# Fitting a minibinder to a charged surface on a TfuA-related protein

How does a small protein grip a surface crowded with charge? This site on the TfuA-related McrA-glycine thioamidation protein from Methanosarcinales mixes arginines, glutamates and histidines with a few leucines and exposed loop backbone. A binder must cover nonpolar patches while giving buried polar groups partners to replace water.

The target sequence: MEKERRIIIYTGTSITHEDARKILPSADYRPPVRRGNILEAIREEPDVIGIIDGIFFNRAAVGHREILEAIKSGITVFGSASMGALRASELDRHGMIGIGTIYQRYQNETYTSDDEVAVIIDPESCKPLSTPLVNIRETLHKAAAEHLIKPVEESEIVKIARETYYPERNYQKLLEKATEKTILTRERAKELHRYIEGHEVDLKRDDAIKLIKRIKSGAQ

The starting binder, 66 residues long: DDIEFIEETEDYLEEEYGYPPTGFEVSRGKMKILNEAISAYRAKGRKMTKEEKREVLREIKRELKR

A model of the two together, with the target as the first chain:
């Protein structure tokens, strides 16, 4: 029998381990990556490492060196969605494989700050307690394309979201502020909120899924 | 060789500051400087000299003080 590939994937916020297992049950799913995790993982001799989620503050953030050491050891390293997208945009010319829209936007400098992907999480479950700016941007753009809001209203509401401290970002508070600033009437804000509940774009999850599917297919 | 230069820079910063800067705003400035230098010398078809590497490191140190 052929040897099964050993795959380690760091996630839990952009996609849950439960949902990720539905796509690729054979992978070893671990919490969001922290500094030193990749160096430790090298000793386990995996064939593949996927980086989706990670801790962003300076002393805890996964290091560039440890990712480069994994690559030098012959491990295939993918990145998408969150920390993985940022690191892949910094290291793709050195062998890290970036996947997804968020990676592409960091690579081409459309995104220049990790604030785009920042969320506050429940430390026990790793579930997000705020809405990432990238998801807000895509959802409001879709709403504007479907004529629920005008382009100028989209721009103004995105500005409110961007100026809101990232742990406080959620659609209810965002739309309350849009009403207070007379960008939307109370009635239109309610209509937009109902639309969002059924049509939210989750770009972080979409890119996480792309990474997992890419690993499943064995493509590089 | 390019990976070796990145690793040497990380080692120096860890010794100098007690941790390599891997947080978001600081690491982006550092990595941008490193990658631009590497790309510029790849475009010229040659490796950086030791002095050119030292100049890149000085630029990174200036960025870290911001």
């Amino acid at each position: 029998m052929e040897k099964e590939r050993r795959i380690i994937i760091y996630t839990g916020t952009s996609i849950t381990h439960e949902d990720a297992r539905k796509i690729l049950p054979s992978a070893d799913y671990r919490p969001p990556v922290r500094r030193g995790n990749i160096l430790e993982a090298i000793r386990e001799e995996p064939d593949v490492i996927g980086i989706i989620d990670g801790i962003f503050f300076n002393r805890a953030a996964v290091g560039h060196r440890e990712i480069l050491e994994a690559i030098k050891s012959g491990i295939t390293v993918f990145g998408s969605a969150s920390m993985g997208a940022l690191r892949a945009s910094e290291l793709d010319r050195h062998g890290m494989i970036g996947i997804g829209t968020i990676y592409q936007r960091y690579q081409n400098e459309t995104y220049t700050s990790d604030d785009e992907v920042a969320v506050i999480i429940d430390p026990e479950s790793c579930k997000p307690l705020s809405t990432p700016l990238v998801n807000i941007r895509e959802t409001l753009h879709k709403a504007a394309a479907e004529h629920l809001i005008k382009p100028v209203e989209e721009s103004e509401i995105v500005k409110i979201a961007r100026e809101t401290y990232y742990p406080e970002r959620n659609y209810q508070k965002l739309l309350e502020k849009a009403t207070e600033k007379t960008i939307l009437t109370r009635e239109r804000a309610k209509e937009l909120h109902r639309y969002i509940e059924g049509h939210e774009v989750d770009l972080k999850r979409d890119d996480a899924i792309k990474l997992i599917k890419r690993i499943k297919s064995g493509a590089q | 060789d390019d990976i070796e230069f990145i690793e040497e820079t990380e080692d120096y910063l860890e010794e100098e500051y007690g941790y390599p800067p891997t947080g978001f705003e600081v690491s982006r400035g550092k990595m941008k400087i490193l990658n631009e230098a590497i790309s510029a010398y790849r475009a010229k078809g040659r490796k950086m000299t030791k002095e050119e590497k030292r100049e890149v490191l000085r630029e990174i140190k200036r960025e870290l003080k911001r």

All structures and binding outcomes here are computed, and none is measured.

## Thr22 to His and Lys32 to Pro

Is binding impaired by Thr22 to His with Lys32 to Pro? Yes, it is predicted to be. The binder's loop residue Thr22 hydrogen-bonds to target Arg35, Asn58 and Arg87, while Lys32 only grazes target Glu109. The mutant cannot be placed reliably. Histidine may crowd the loop, or proline may disrupt helix 2. The starting binder remains the parent sequence, the best so far and the basis for the next design.

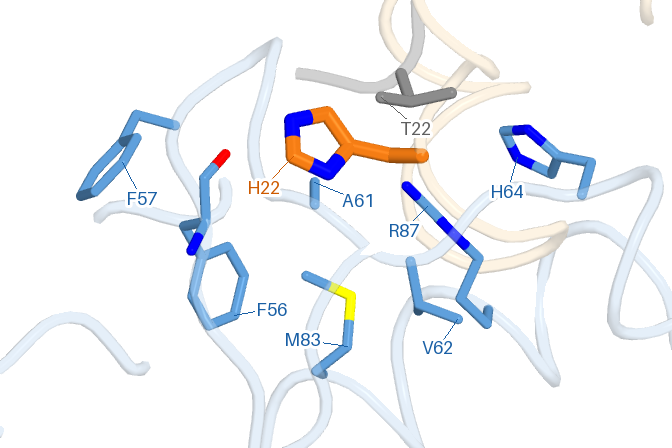
Thr22 to His, overlaid on the earlier pose, with the old side chain gray, the new one orange and target residues including Ala61 and Arg87 blue. The close-ups each come from a single predicted structure, whose polar contacts are dashed; the discussion ignores those that don't recur across predictions.

## Asp11 to Gln and Arg28 to Leu

Is the design with Asp11 to Gln and Arg28 to Leu an improvement? No, it is a predicted step backward. Asp11 forms a salt bridge with target Arg65, and Arg28 rests against target Leu86. With both replaced, no dependable complex emerges. Losing the charge pair is one plausible cause, though either mutation could be responsible.

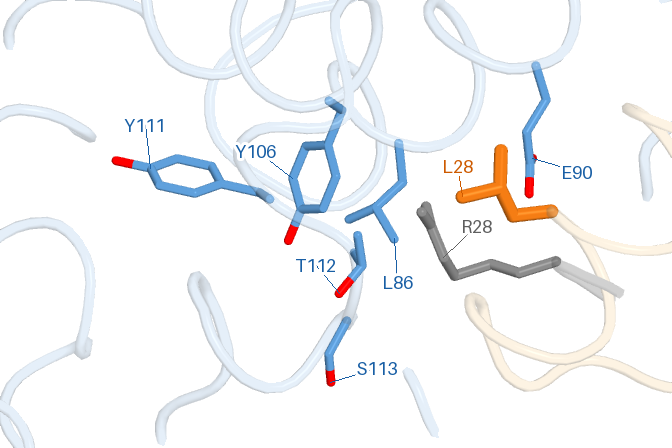
Arg28 to Leu, near target Leu86, Glu90 and Tyr106.

## Lys30 to Phe

After Lys30 to Phe, does the binder attach better? Yes, it is predicted to attach far better, and this becomes the parent sequence. Lys30 merely brushes target His64, and phenylalanine makes no lasting contact, so direct contacts do not explain the gain. Elsewhere, binder Glu10, Phe24 and Arg42 gain contacts with target His64, Glu90 and Arg93, respectively. Perhaps the ring settles the binder's own helices into a better arrangement.

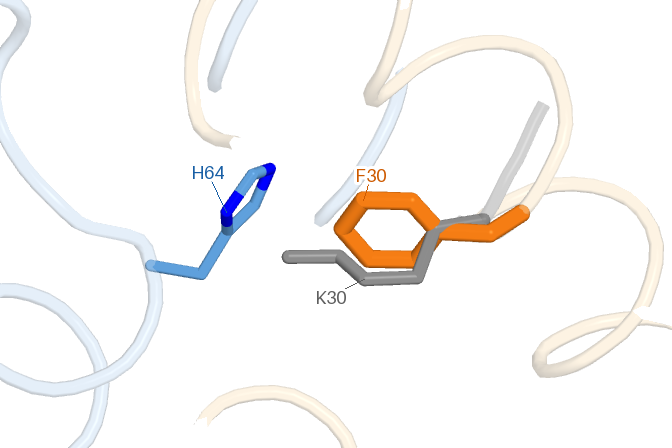
Lys30 to Phe, beside target His64.

## Arg42 to Tyr

How is binding affected by Arg42 to Tyr? Very negatively, in the prediction. From helix 2, Arg42 hydrogen-bonds to target His94 and the backbone of target Arg93, whereas the tyrosine design has no clear binding position. A rigid phenol probably cannot reproduce arginine's flexible reach and multiple donors.

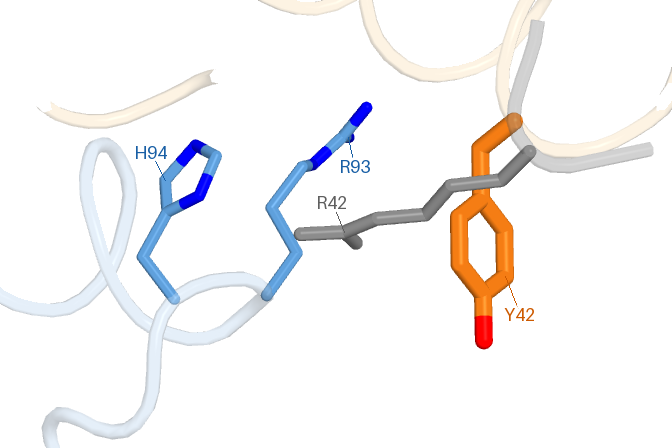
Arg42 to Tyr, with target Arg93 and His94.

## Ile38 to Val

Would Ile38 to Val tighten or loosen the grip? It loosens the modelled grip greatly. Ile38, in helix 2, lies against target His94, and with valine the binder's placement becomes uncertain. Valine is just one carbon smaller, which suggests that packing here, against the target or within the binder, has little slack.

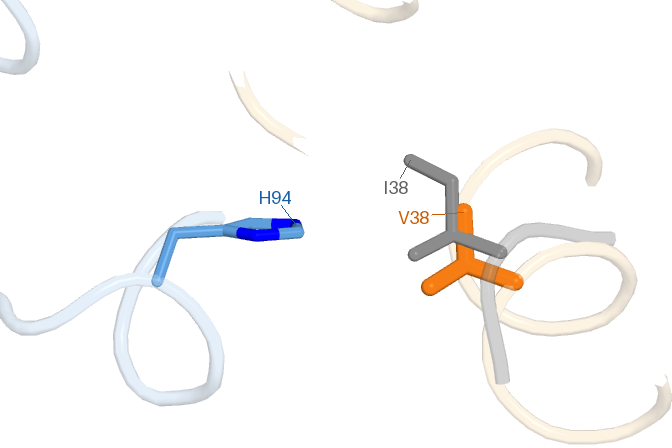
Ile38 to Val, next to target His94.

## Pro20 to Glu

Does Pro20 to Glu tend to improve or spoil binding? It spoils predicted binding badly. Pro20 sits against target Arg35, and its backbone hydrogen-bonds to target Asn58. Glutamate instead forms a salt bridge with target Arg65, and the contacts of binder Phe24 and Arg28 shift. The charge pair apparently cannot replace proline's packing and its restraint on the loop.

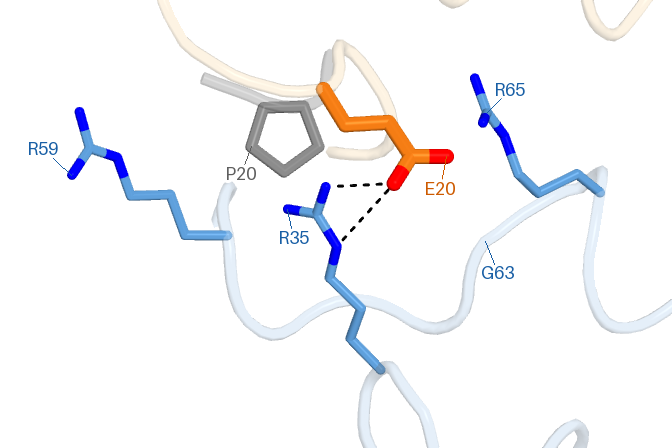
Pro20 to Glu, among target Arg35, Arg59 and Arg65.

## Phe24 to Trp

Is binding impaired by Phe24 to Trp? Yes, computed binding suffers. In helix 2, Phe24 nestles among target Leu86, Glu90, Tyr106, Ser113 and Asp114. Tryptophan keeps these neighbours and adds a hydrogen bond to the backbone of target Thr112, so the contacts leave the loss unexplained. The larger ring may fit with some strain.

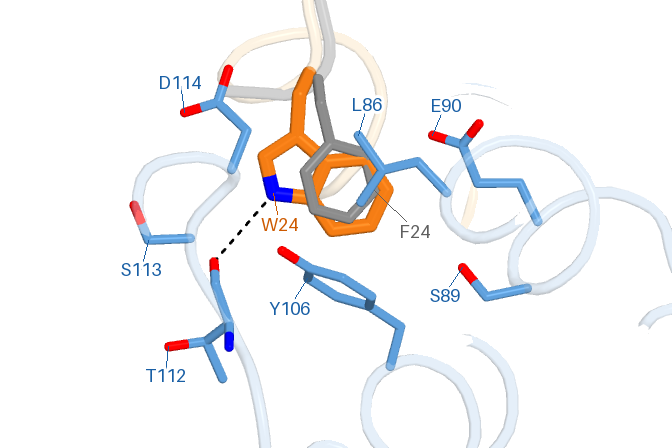
Phe24 to Trp, with target Leu86, Glu90, Tyr106 and Thr112.

## Glu10 to Ala

Does Glu10 to Ala improve on the parent sequence? No, it is a large predicted step backward. Glu10, in helix 1, both touches and hydrogen-bonds to target His64. Alanine's methyl group cannot make that bond, and the design finds no convincing position, suggesting that the glutamate anchors this helix.

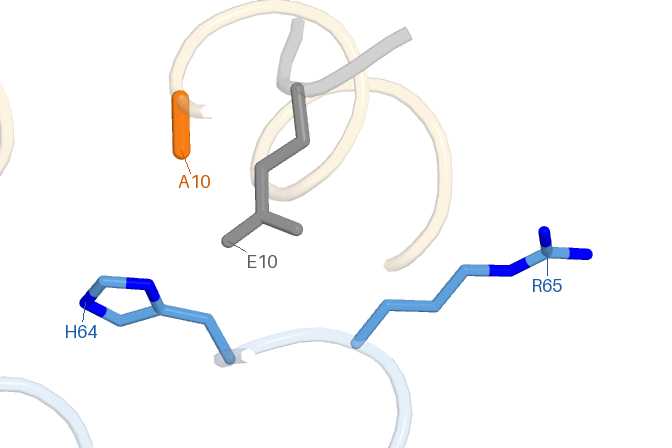
Glu10 to Ala, facing target His64 and Arg65.

## Ile3 to Arg and Glu7 to Met

With Ile3 to Arg and Glu7 to Met, does the binder attach better? Yes, it is expected to, and both mutations join Phe30 in the parent sequence. Position 3 keeps target Leu68 and trades target Lys72 for His94. Glu7 lies against target Arg65 but close to the like charge of Glu69, whereas methionine packs against both of these and Leu68. Relieved repulsion and added nonpolar contact may help, although neither mutation is tested alone.

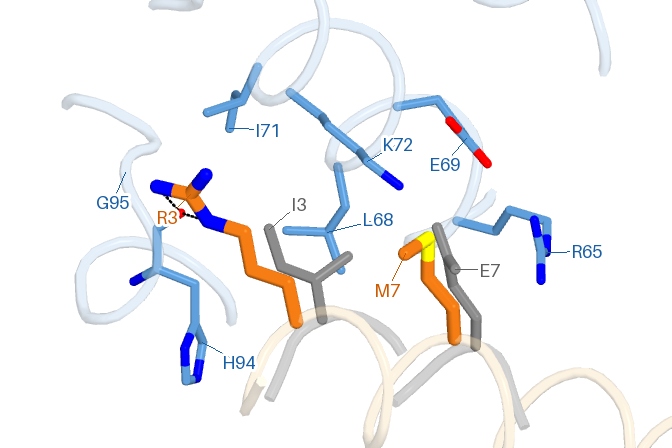
Ile3 to Arg and Glu7 to Met, along target Arg65, Leu68, Glu69, Lys72 and His94.

## Thr22 to Ser

How does Thr22 to Ser affect binding? Negatively, by prediction. Thr22 fits against target Ala61 and Gly63 and hydrogen-bonds with Asn58, Ala61 and Arg87. Serine gains a bond to target Arg35 but gives up Asn58 and Gly63. It retains the hydroxyl, so threonine's methyl group probably helps to fill this space and orient the loop.

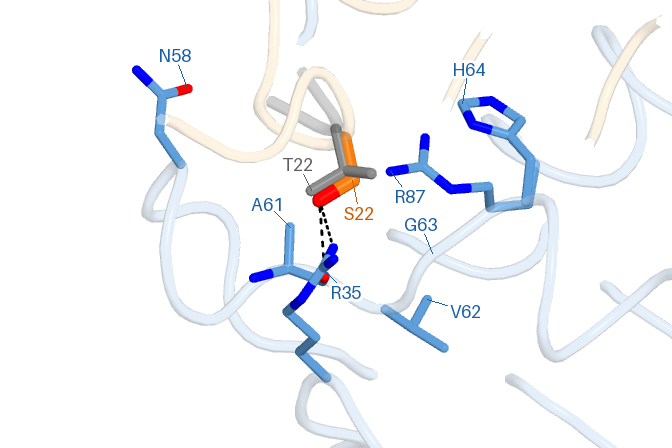
Thr22 to Ser, with target Arg35, Asn58, Ala61 and Gly63.

## Glu4 to Asp and Glu63 to Arg

Would Glu4 to Asp with Glu63 to Arg tighten or loosen the grip? The modelled grip tightens, and both mutations enter the parent sequence. Glu4 has no stable partner, but the shorter aspartate forms a salt bridge with target Lys72, which binder Arg3 now touches too. Binder position 63, in helix 3, holds no persistent contact before or after. The bridge is a tempting explanation, but an indirect effect of Arg63 remains possible.

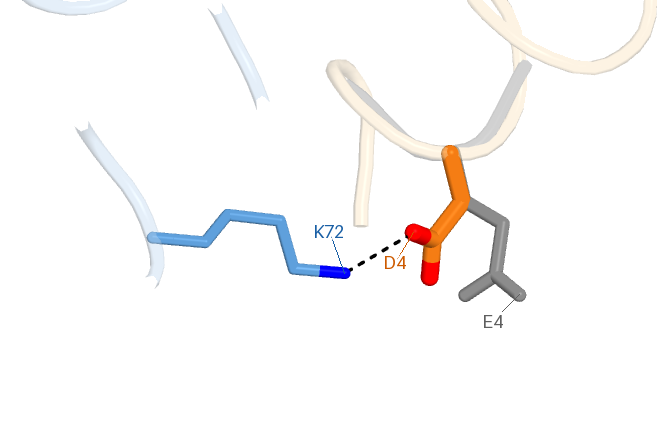
Glu4 to Asp, beside target Lys72.

## Ile6 to Leu and Phe24 to Leu

Do Ile6 to Leu and Phe24 to Leu improve or spoil binding? They spoil predicted binding severely. Ile6 touches target Leu68 and His94, and Phe24 covers the patch around target Leu86 and Tyr106. The double mutant has no trustworthy placement. Both positions stay hydrophobic, so shape probably matters at one or both.

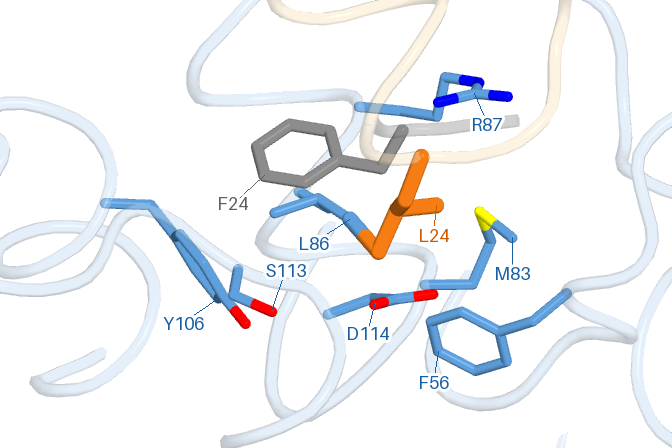
Phe24 to Leu, among target Phe56, Leu86, Tyr106 and Asp114.

## Thr22 to Ser in the updated parent sequence

Is binding impaired by Thr22 to Ser now that the binder carries Asp4 and Arg63? Yes, and the predicted loss is large. Threonine hydrogen-bonds to the backbone of target Asn58 and Ala61, but serine only skims those residues. This supports the idea that the branched side chain holds the loop in place.

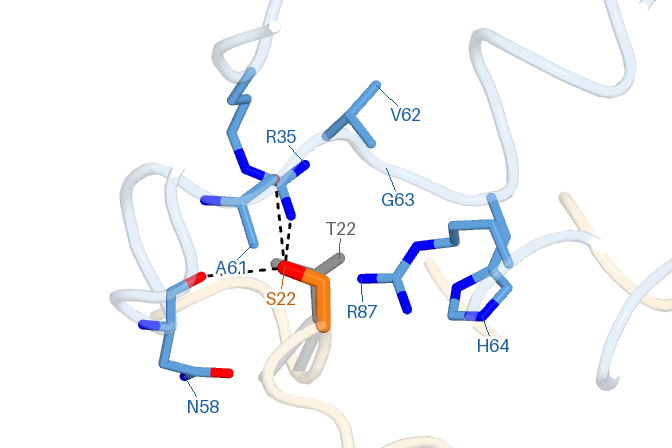
Thr22 to Ser, near target Asn58, Ala61 and Arg87.

## Thr22 to Ser and Lys47 to Pro

Is Thr22 to Ser with Lys47 to Pro an improvement? No, computed binding falls far behind. Serine bonds to target Arg35, Asn58 and Arg87 but lacks threonine's contacts with Ala61 and Gly63. Binder Arg42 also loses its bonds to target Arg93 and His94. Loop position 47 has no regular target partner in either form, and its share of the loss is unknown.

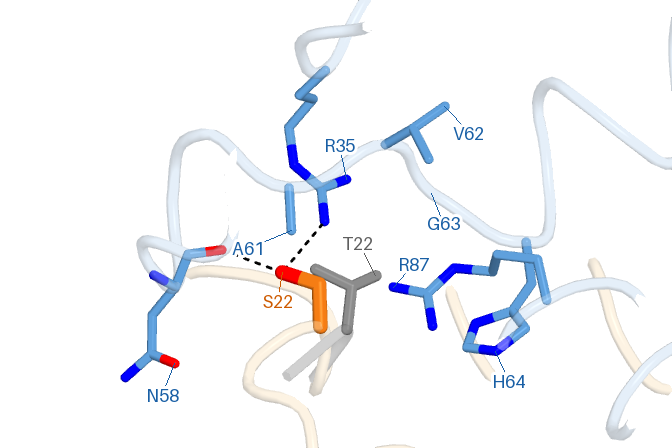
Thr22 to Ser, alongside target Arg35, Asn58 and Arg87.

## Thr9 to Ala and Met48 to Leu

After Thr9 to Ala and Met48 to Leu, does the binder attach better? No, it is predicted to attach much less well. Neither position, in helix 1 or the later loop, consistently touches the target before or after. Yet despite some new contacts, binder Thr22 loses its bond to target Ala61, and Phe24 leaves target Glu90 and Tyr106 for Phe56. Altered packing within the binder may be shifting the interface.

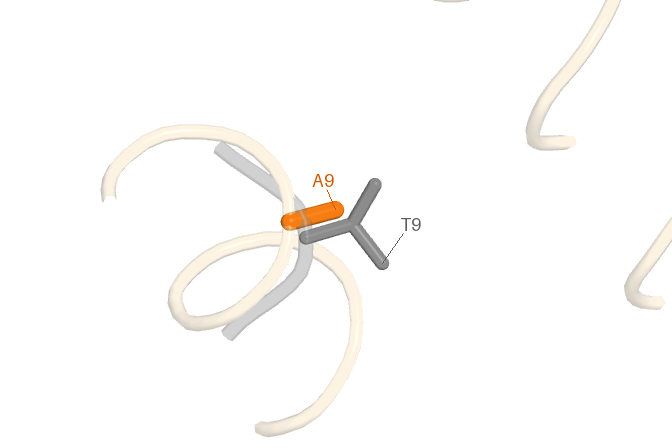
Thr9 to Ala, with no target residue near enough to draw.

## Ile6 to Val and Thr22 to Ser

How is binding affected by Ile6 to Val with Thr22 to Ser? The computed effect is strongly negative. Valine keeps isoleucine's contacts with target Leu68 and His94, but serine loses threonine's hydrogen bonds and simply leans on target Asn58. Binder Ile38 and Arg42 both release target His94. Serine's other results make it a likely contributor, without clearing valine.

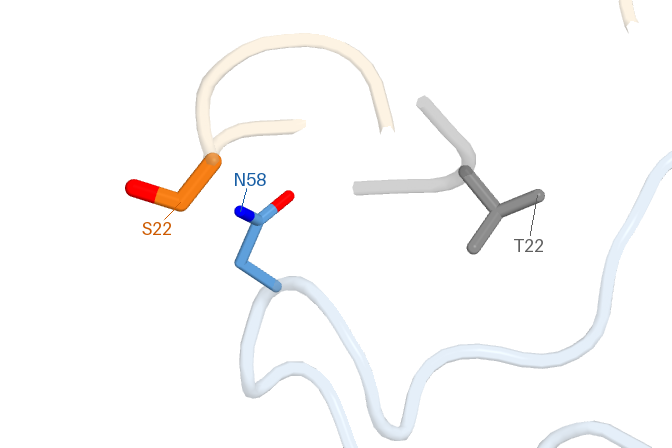
Thr22 to Ser beside target Asn58, with the old binder overlaid on the new pose.

## Thr9 to Ala and Thr22 to Ser

Would Thr9 to Ala with Thr22 to Ser tighten or loosen the grip? The predicted grip loosens sharply. Position 9 still has no lasting target contact. Serine preserves the hydrogen bonds to target Asn58, Ala61 and Arg87 but not the packing against Ala61 and Gly63, and binder Phe24 loses target Glu90 and Ser113. Hydrogen bonds alone seem insufficient, though Ala9 may share the blame.

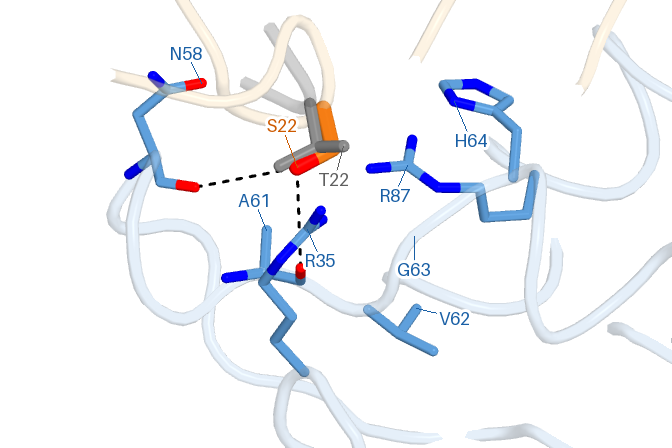
Thr22 to Ser, with target Asn58, Ala61, Gly63 and Arg87.

## What this target wants from a binder

The best design carries Ile3 to Arg, Glu4 to Asp, Glu7 to Met, Lys30 to Phe and Glu63 to Arg. It is predicted to bind far better than the start, with a confidently modelled interface.

Its sequence: DDRDFIMETEDYLEEEYGYPPTGFEVSRGFMKILNEAISAYRAKGRKMTKEEKREVLREIKRRLKR

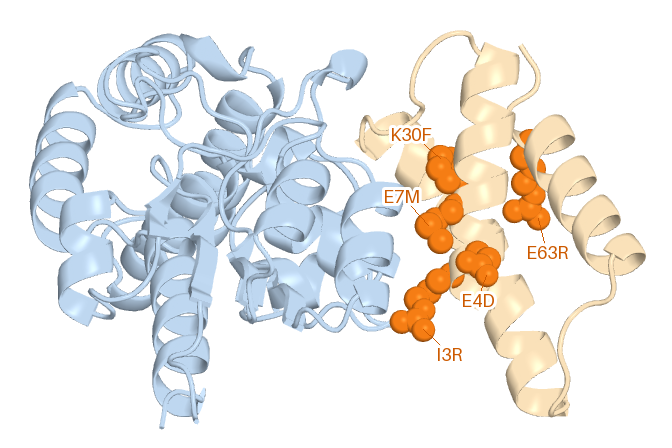
The final complex, with the target pale blue, the binder pale orange and side chains that differ from the start as orange spheres.

In helix 1, the predictions favor side chains with nonpolar length, Arg3, Ile6 and Met7, over target Leu68. Acids belong where they have partners: binder Asp4, Glu10 and Asp11 meet target Lys72, His64 and Arg65, respectively.

In the loop, they favor rigid Pro20 against target Arg35, and Thr22, which offers both a hydroxyl and a methyl group to the target loop around Ala61.

In helix 2, they favor a phenyl ring at position 24 between target Leu86 and Tyr106, with Ile38 for packing and Arg42 for hydrogen bonding at target His94. They also strongly favor Phe30, apparently for indirect support.

The predictions argue against trimming Glu10, Thr22 or Ile38, enlarging Phe24, or trading Pro20 for a salt bridge. An extra polar contact need not improve a design, and mutations away from the interface need not be harmless.